A tyrosine on a strand of the target, a BrnT family toxin from Actinomycetota, lies among valines, histidines and arginines at the site this nanobody is modelled to bind.

The target sequence: MVQIHRRVHERHPELDAGDVEAAWENYRFAAVRVPGEQEMRTGYDPHGRYIEMVGVLLADGVWLIYHAMTPPSKKTLKEIESARRRGY

The starting nanobody: ELQLVESGGGLVQAGGSLTVSCAASGRISDDRYWGWSRQAPGKERELVAGILLGIAIYYADSVKGRFTISRDNAKNTLYLQMNSLKPEDTAMYYCAAWEDEVGPLNDVNAMDYWGQGTQVTVSG

A model of the two together, with the target as the first chain:
Amino acid sequence: MVQIHRRVHERHPELDAGDVEAAWENYRFAAVRVPGEQEMRTGYDPHGRYIEMVGVLLADGVWLIYHAMTPPSKKTLKEIESARRRGY
Amino acid sequence: ELQLVESGGGLVQAGGSLTVSCAASGRISDDRYWGWSRQAPGKERELVAGILLGIAIYYADSVKGRFTISRDNAKNTLYLQMNSLKPEDTAMYYCAAWEDEVGPLNDVNAMDYWGQGTQVTVSG
């Protein structure tokens, strides 16, 4: 189960929770930040926007997405490019 | 400027319990990661627990099930309840906060603010 924290829309009114959830579930890139606890993902929403997201796995097994933005930051795009050079 | 002051450290026997506190000089937003690290003699500093958005979102494997992090927004205070203490928990405990939302929650080097520390010593 995935929950989108209300701060995502509050900070980024163009992003609805359903769009972020879809991009999270159908991600193109994922990086483990803290094993079993925190991931960064990027993915496309139903409108074709490329979304950077960060989520944490709560004790009840729910992913809480507390950060999302479109397009992804330059830092995130650089991380993806670097990972592709290493062969993933 | 934000200041963090730890208290509540002391000497406790193995198996015992202790709560350490961290008072902040001003309000720390719920969006700001606020947590506890520790440094044992001769060891590198490690992140122990962290809270974000009012949720205890990180515990180091070595303390899971024994330690509980919480905050009281009315008192601007962060707590770490430590149960079933072991000699290996002996360390200086530091309160810390950071603003990086995208980086690893367990990266002690990303913390922006640090307190002076409070010593916890577990004997036996």
């Amino acid at each position: 189960m995935v929950q989108i924290h209300r701060r995502v829309h509050e900070r980024h009114p163009e992003l609805d929770a359903g769009d972020v959830e879809a991009a999270w579930e159908n991600y193109r890139f994922a990086a483990v930040r803290v094993p079993g606890e925190q991931e960064m993902r990027t993915g496309y929403d139903p409108h074709g926007r490329y979304i950077e997201m960060v989520g944490v796995l709560l004790a009840d097994g729910v992913w809480l997405i507390y950060h999302a933005m479109t397009p992804p930051s330059k830092k995130t795009l650089k991380e993806i490019e670097s990972a592709r050079r290493r062969g993933y | 400027e934000l200041q963090l002051v730890e208290s509540g450290g002391g000497l406790v026997q193995a198996g015992g319990s202790l709560t350490v506190s961290c008072a902040a000089s001003g309000r720390i937003s719920d969006d700001r990661y606020w947590g506890w690290s520790r440094q044992a003699p001769g060891k590198e500093r490690e992140l122990v627990a962290g809270i974000l958005l009012g949720i205890a979102i990180y515990y180091a494997d070595s303390v899971k099930g024994r330690f509980t992090i919480s905050r009281d927004n009315a008192k601007n205070t962060l707590y770490l309840q430590m149960n079933s203490l072991k000699p290996e928990d002996t360390a200086m405990y530091y309160c810390a906060a950071w603003e990086d939302e995208v980086g690893p929650l367990n990266d002690v080097n990303a913390m922006d603010y640090w307190g002076q520390g409070t010593q916890v010593t577990v004997s036996g």

Numbering runs sequentially along each chain, without an antibody scheme. At the start, the binder's CDR2 loop rests against that tyrosine, Y66, while CDR3 makes backbone hydrogen bonds with target R33, Q38 and Y66. Every structure and outcome here comes from computed predictions of the interface, and none from measurement. Each design adds mutations to the parent sequence, meaning the best binder so far.

## I55V and V102D

How do I55V and V102D affect recognition of the target? Predicted recognition suffers, so the parent sequence stays.

In CDR3, V102 sits against target V54 and H67, whereas I55 in CDR2 only grazes target L58 and L64. The variant cannot be placed reliably. Putting a charge beside a valine may be costly, though the mutations' effects cannot be separated.

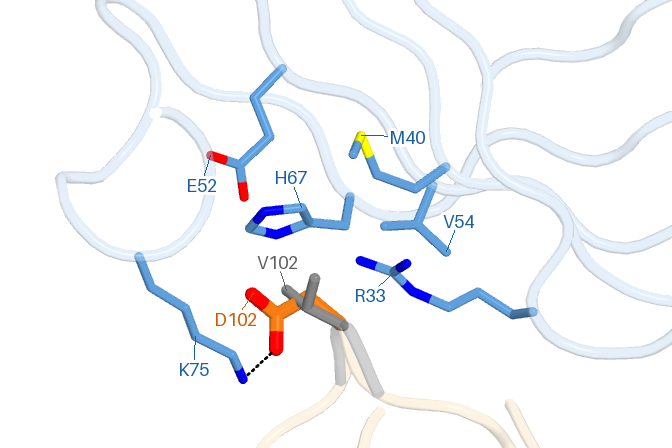
V102D near target R33, V54 and H67, with the old side chain gray, the new one orange and target residues blue. Only one of the repeated predictions is pictured each time, with dashes for its possible hydrogen bonds; the discussion ignores those that don't recur across predictions.

## E101Y and P104Y

Is E101Y with P104Y worth synthesizing for tighter binding? Probably not: predicted binding looks unchanged, and neither is kept.

In CDR3, E101 forms salt bridges with target R7 and R11 and hydrogen bonds with Y66 and H67, while its replacement merely brushes Y66. Binder Y104 keeps proline's contact with target R33 and adds a hydrogen bond to E79. Elsewhere, packing rearranges and binder D100 pairs with target R11, so gains may offset losses.

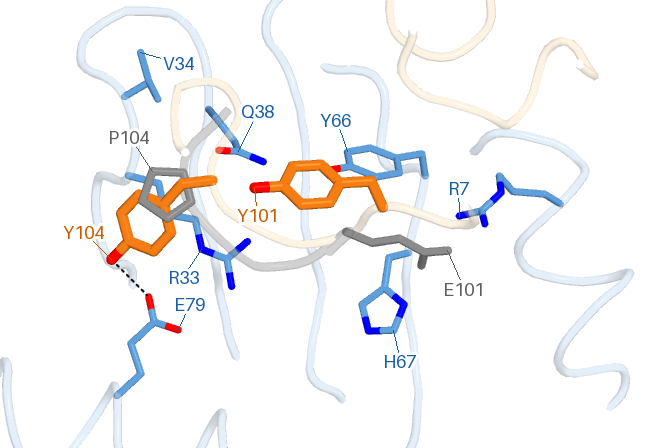
E101Y and P104Y with target R7, R33, Y66 and E79.

## Y58K and P104L

Should Y58K with P104L bind better or worse than the parent sequence? Worse, by prediction, so both are dropped.

Y58 in CDR2 lies against target V34 and E37, and binder P104 against target R33. Lysine could in principle pair with E37, but no dependable pose emerges. It may be a poor substitute for a broad aromatic ring.

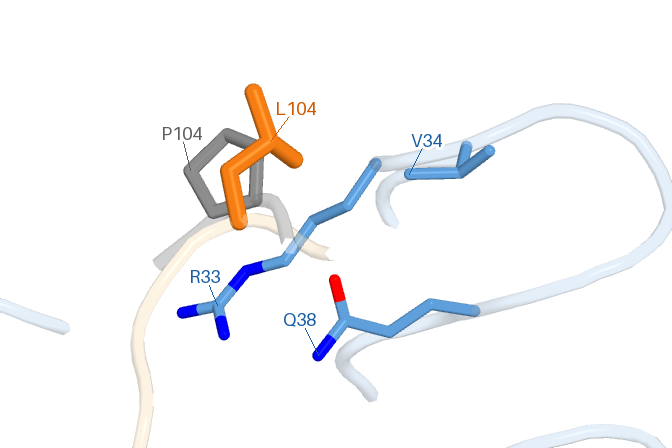
P104L beside target R33, V34 and Q38.

## Y58I and G103E

What is the predicted effect of Y58I and G103E on binding? Negative, and the parent sequence stands.

The binder again loses the ring beside target V34, along with the CDR3 glycine whose backbone bonds to target Q38. Glycine allows bends that other residues resist, so glutamate might strain the loop, though the new contacts are uncertain.

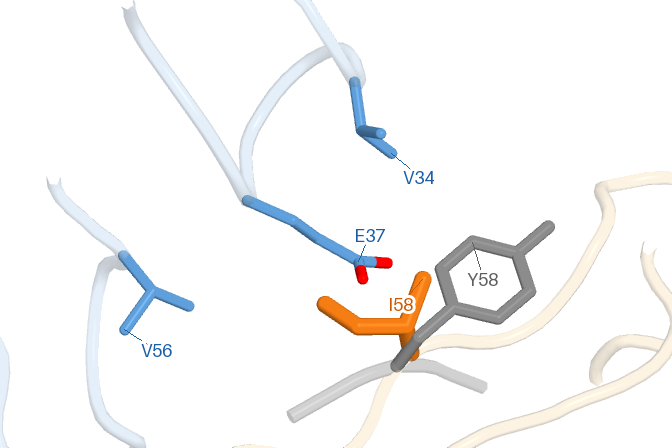
Y58I beside target V34, E37 and V56.

## I55W and P104Q

What do I55W and P104Q do to recognition? It suffers greatly in the prediction, and neither goes forward.

Tryptophan adds bulk where binder I55 skims target L58 and L64, while glutamine replaces the rigid proline against target R33. Crowding and a looser CDR3 are both plausible, but there is no trustworthy pose to check.

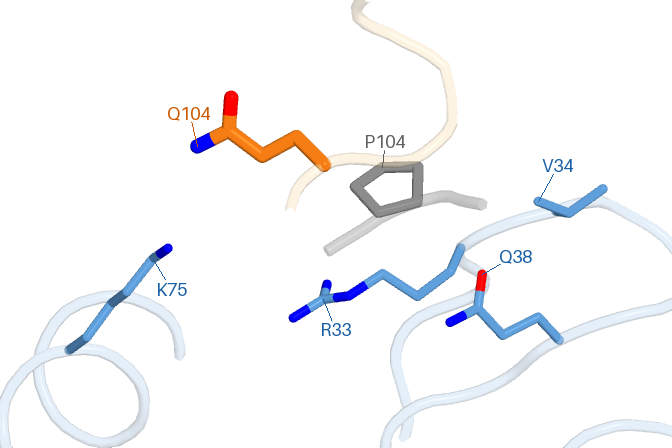
P104Q laid onto the parent's pose, near target R33, V34 and Q38.

## L53N and N106W

Would L53N with N106W be worth making for a tighter grip? No, it is expected to bind worse and is set aside.

L53 in CDR2 nestles against target H5, R7 and Y66, and N106 in CDR3 meets target V34. The variant's placement is unresolved. Polar asparagine may cover leucine's patch poorly, or tryptophan may be too large for its spot.

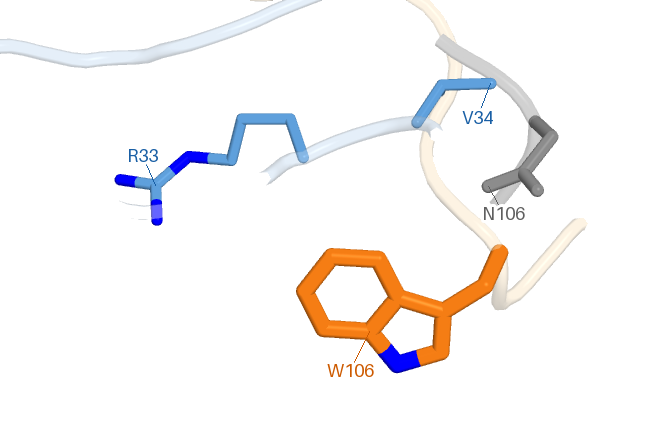
N106W overlaid on the parent's pose, beside target R33 and V34.

## D31G and L52T

How should D31G with L52T bind compared with the parent sequence? Far worse, according to the prediction, so it is rejected.

Glycine removes the CDR1 carboxylate that forms salt bridges with target R7 and R11. Threonine shortens the CDR2 side chain that reaches target Y66. Either loss could matter, and without a reliable pose the explanation stays open.

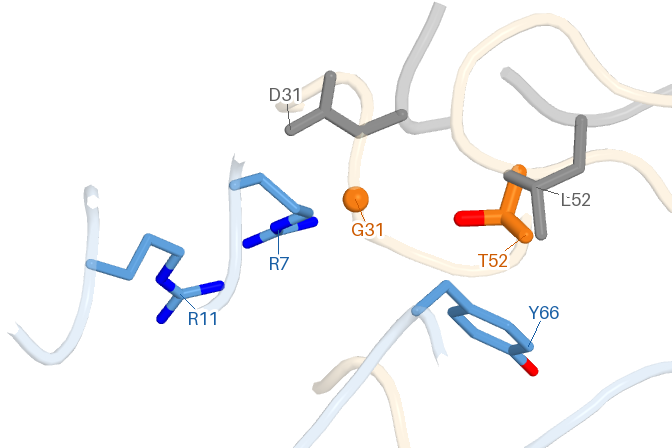
D31G and L52T with target R7, R11 and Y66.

## L52F and P104S

What is the effect of L52F and P104S, in brief? Negative for predicted binding, leaving the parent sequence in place.

Binder L52 touches target Y66, and binder P104 touches target R33. Phenylalanine remains hydrophobic but changes shape, while serine offers less surface and rigidity than proline. Either might spoil the fit, although the model settles on no clear arrangement.

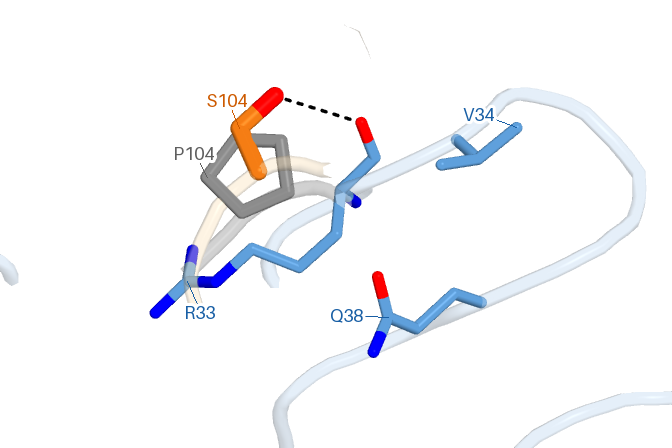
P104S near target R33, V34 and Q38.

## L52H and I55W

How does recognition respond to L52H and I55W? It is predicted to suffer, and both are discarded.

These CDR2 mutations put rings where aliphatic side chains meet target Y66 and lightly touch L58 and L64. No convincing pose results. Both designs containing I55W fall behind, hinting at limited room, but each carries another mutation.

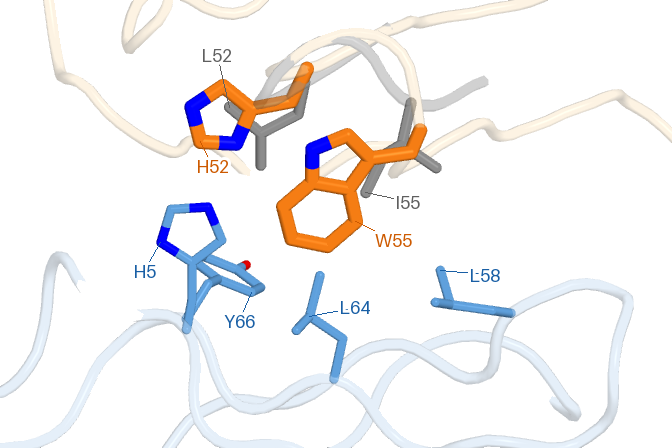
I55W and L52H laid onto the parent's pose, with target L58, L64 and Y66.

## I57T and V102T

Does I57T with V102T merit synthesis if tighter binding is the goal? Likely yes: it is predicted to bind better and becomes the parent sequence.

Binder T102 preserves valine's backbone hydrogen bond to target R33 and its packing against V54 and H67. Threonine has the same branched shape, with a hydroxyl that may suit these partly polar surroundings. In CDR2, T57 gives up contact with target V56 and just grazes E37, while binder L53 loses touch with target R7. The contacts alone do not explain the gain.

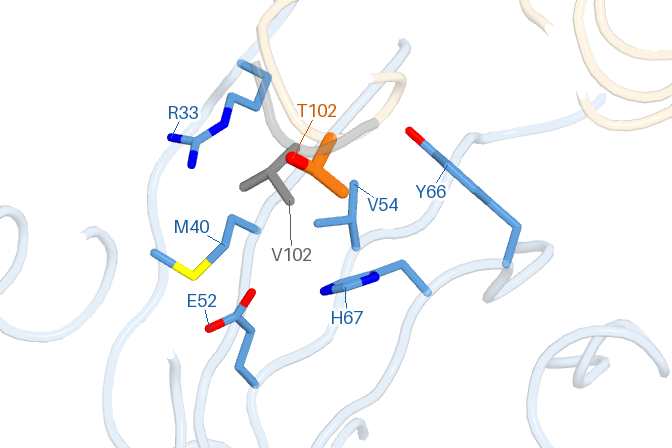
V102T among target R33, V54 and H67.

## A56P and L105P

Should A56P with L105P bind better or worse than this parent sequence? Far worse, the prediction says, so neither stays.

A56 in CDR2 only brushes target V56 and L58, but L105 in CDR3 both leans on target Q38 and makes a backbone hydrogen bond with it. Proline lacks an amide hydrogen and restricts the backbone, so it could disrupt that pairing. No reliable pose is available to confirm this.

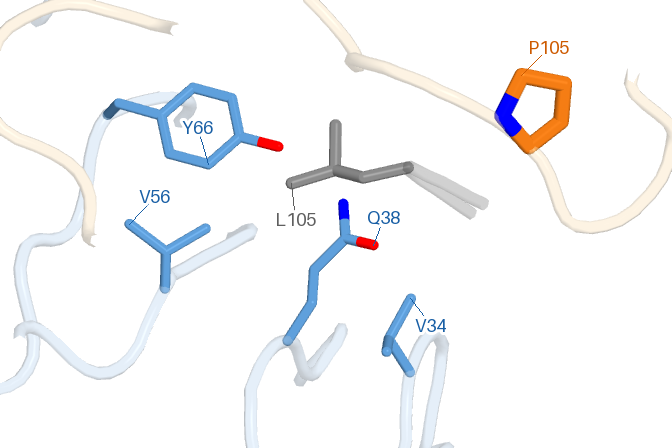
L105P superimposed on the parent's pose, near target V34, Q38 and V56.

## W98A and E101P

How do W98A and E101P affect predicted binding? Positively, and both join the parent sequence.

Both sit in CDR3, where position 98 makes no lasting target contact before or after. Binder P101 keeps the backbone hydrogen bond to target Y66, but loses glutamate's packing there and its salt bridge to R7.

Meanwhile, binder L52, L53 and I55 gain contacts with target V56, R7 and L64 respectively, as binder Y58 and T102 let go of target E37 and V54. A reshaped, stiffer CDR3 may help CDR2 settle in, though neither mutation can take the credit alone.

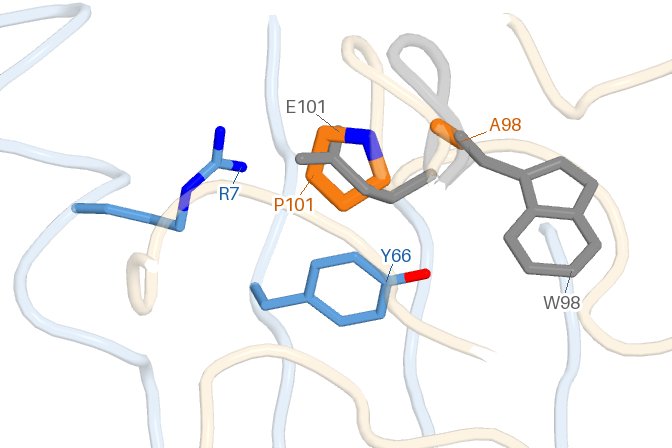
E101P and W98A, shown with target R7 and Y66.

## L52T and T57Y

What happens to recognition with L52T and T57Y? Modelled recognition declines, and the parent sequence is retained.

Binder L52 now spans target V56 and Y66, whereas threonine holds on to neither. Binder Y57, like T57, scarcely reaches target E37. Target R7 gains a salt bridge from binder D31 but loses binder L53. Reduced hydrophobic packing by CDR2 seems the likeliest cost.

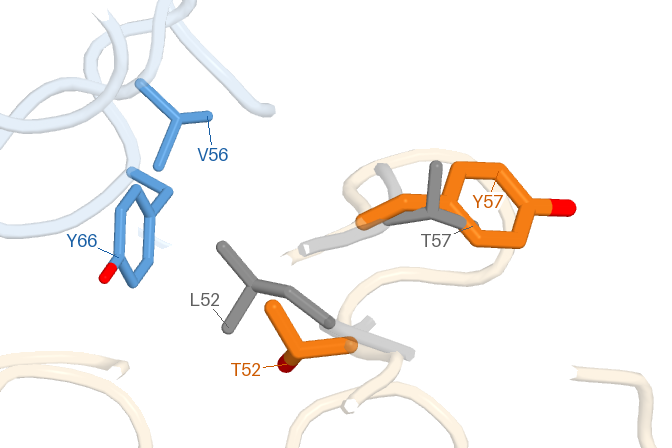
L52T and T57Y with target V56 and Y66.

## Y58H and L105M

Is Y58H with L105M worth making for stronger binding? No, it is predicted to bind far worse and is left behind.

Binder H58 trades tyrosine's packing against target V34 for a hydrogen bond to E37. Binder M105 retains the contacts with target Q38 and also reaches V56, and binder D31 gains salt bridges to target R7 and R11. These contacts do not readily explain so large a drop, though uncovering V34 may contribute.

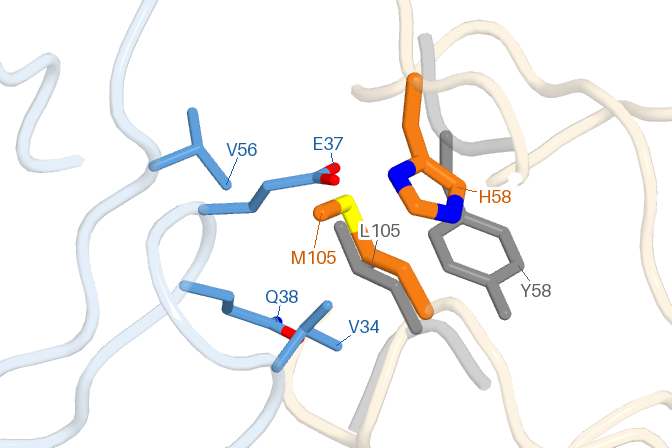
L105M and Y58H with target V34, E37, Q38 and V56.

## T102Y and L105S

Where should T102Y with L105S stand against the parent sequence? Far below it in predicted binding, so neither is adopted.

The backbone hydrogen bonds at these positions survive, and binder Y102 touches target Y66 as well as H67, but serine loses leucine's packing against target Q38. The pose shifts: binder L52, I55 and K64 part from target V56, L64 and E37 respectively, while binder D100 pairs with target K75. The altered side-chain sizes may tilt the nanobody off its seat.

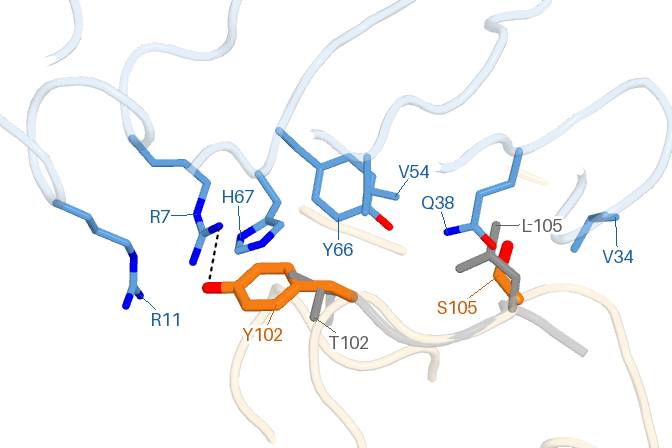
T102Y and L105S with target Q38, Y66 and H67.

## L52F and T102D

Put briefly, what is the effect of L52F and T102D? Strongly negative for predicted binding, and the parent sequence holds.

Binder F52 still meets target V56 and Y66. Binder D102 adds a salt bridge to target R7 and a hydrogen bond to H67, and binder D100 pairs with target R7 and R11, while binder L53 slips off R7. Stripping water from aspartate may cost more than these bonds repay, which would also fit the V102D design, but phenylalanine could share the blame.

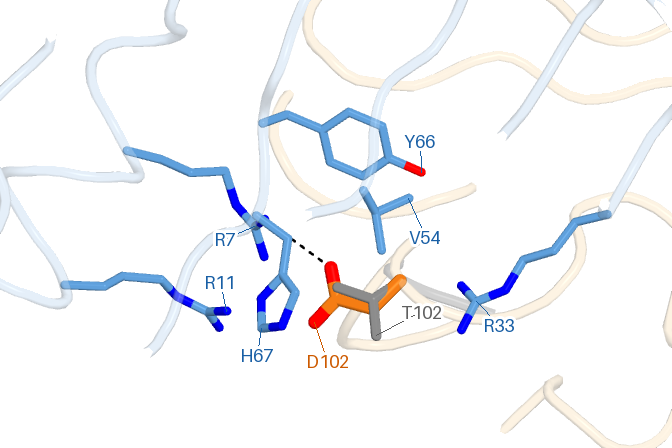
T102D among target R7, R33, V54 and H67.

## What this target wants

The best design carries I57T, W98A, E101P and V102T. It is predicted to bind far better than the start, with moderate confidence in its modelled interface.

Its sequence: ELQLVESGGGLVQAGGSLTVSCAASGRISDDRYWGWSRQAPGKERELVAGILLGIATYYADSVKGRFTISRDNAKNTLYLQMNSLKPEDTAMYYCAAAEDPTGPLNDVNAMDYWGQGTQVTVSG

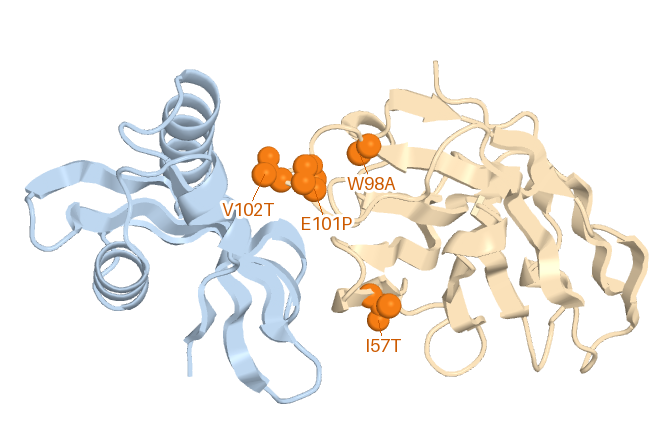
The final complex, with the target pale blue, the binder pale orange and side chains that differ from the start as orange spheres.

The predictions favor a largely hydrophobic CDR2: leucine at 52 against target V56 and Y66, leucine at 53 against target H5, R7 and Y66, and tyrosine at 58 over target V34. Binder I55 and A56 extend this patch to target L64 and V56, and framework K64 pairs with target E37.

In CDR3, they favor backbone hydrogen bonds, from binder P101 to target Y66, T102 to target R33, and G103 and L105 to target Q38. That suggests a small, uncharged, branched residue at 102, glycine at 103 and leucine at 105. Binder P104 and N106 add packing against target R33 and V34.

Designs fare worse with aspartate or tyrosine at 102, tryptophan at 55, or any tested replacement of binder L52, Y58 or L105, although paired mutations make each attribution an inference. Extra salt bridges to the target's arginines do not rescue them: the predictions favor preserving fit and backbone pairing over adding charge.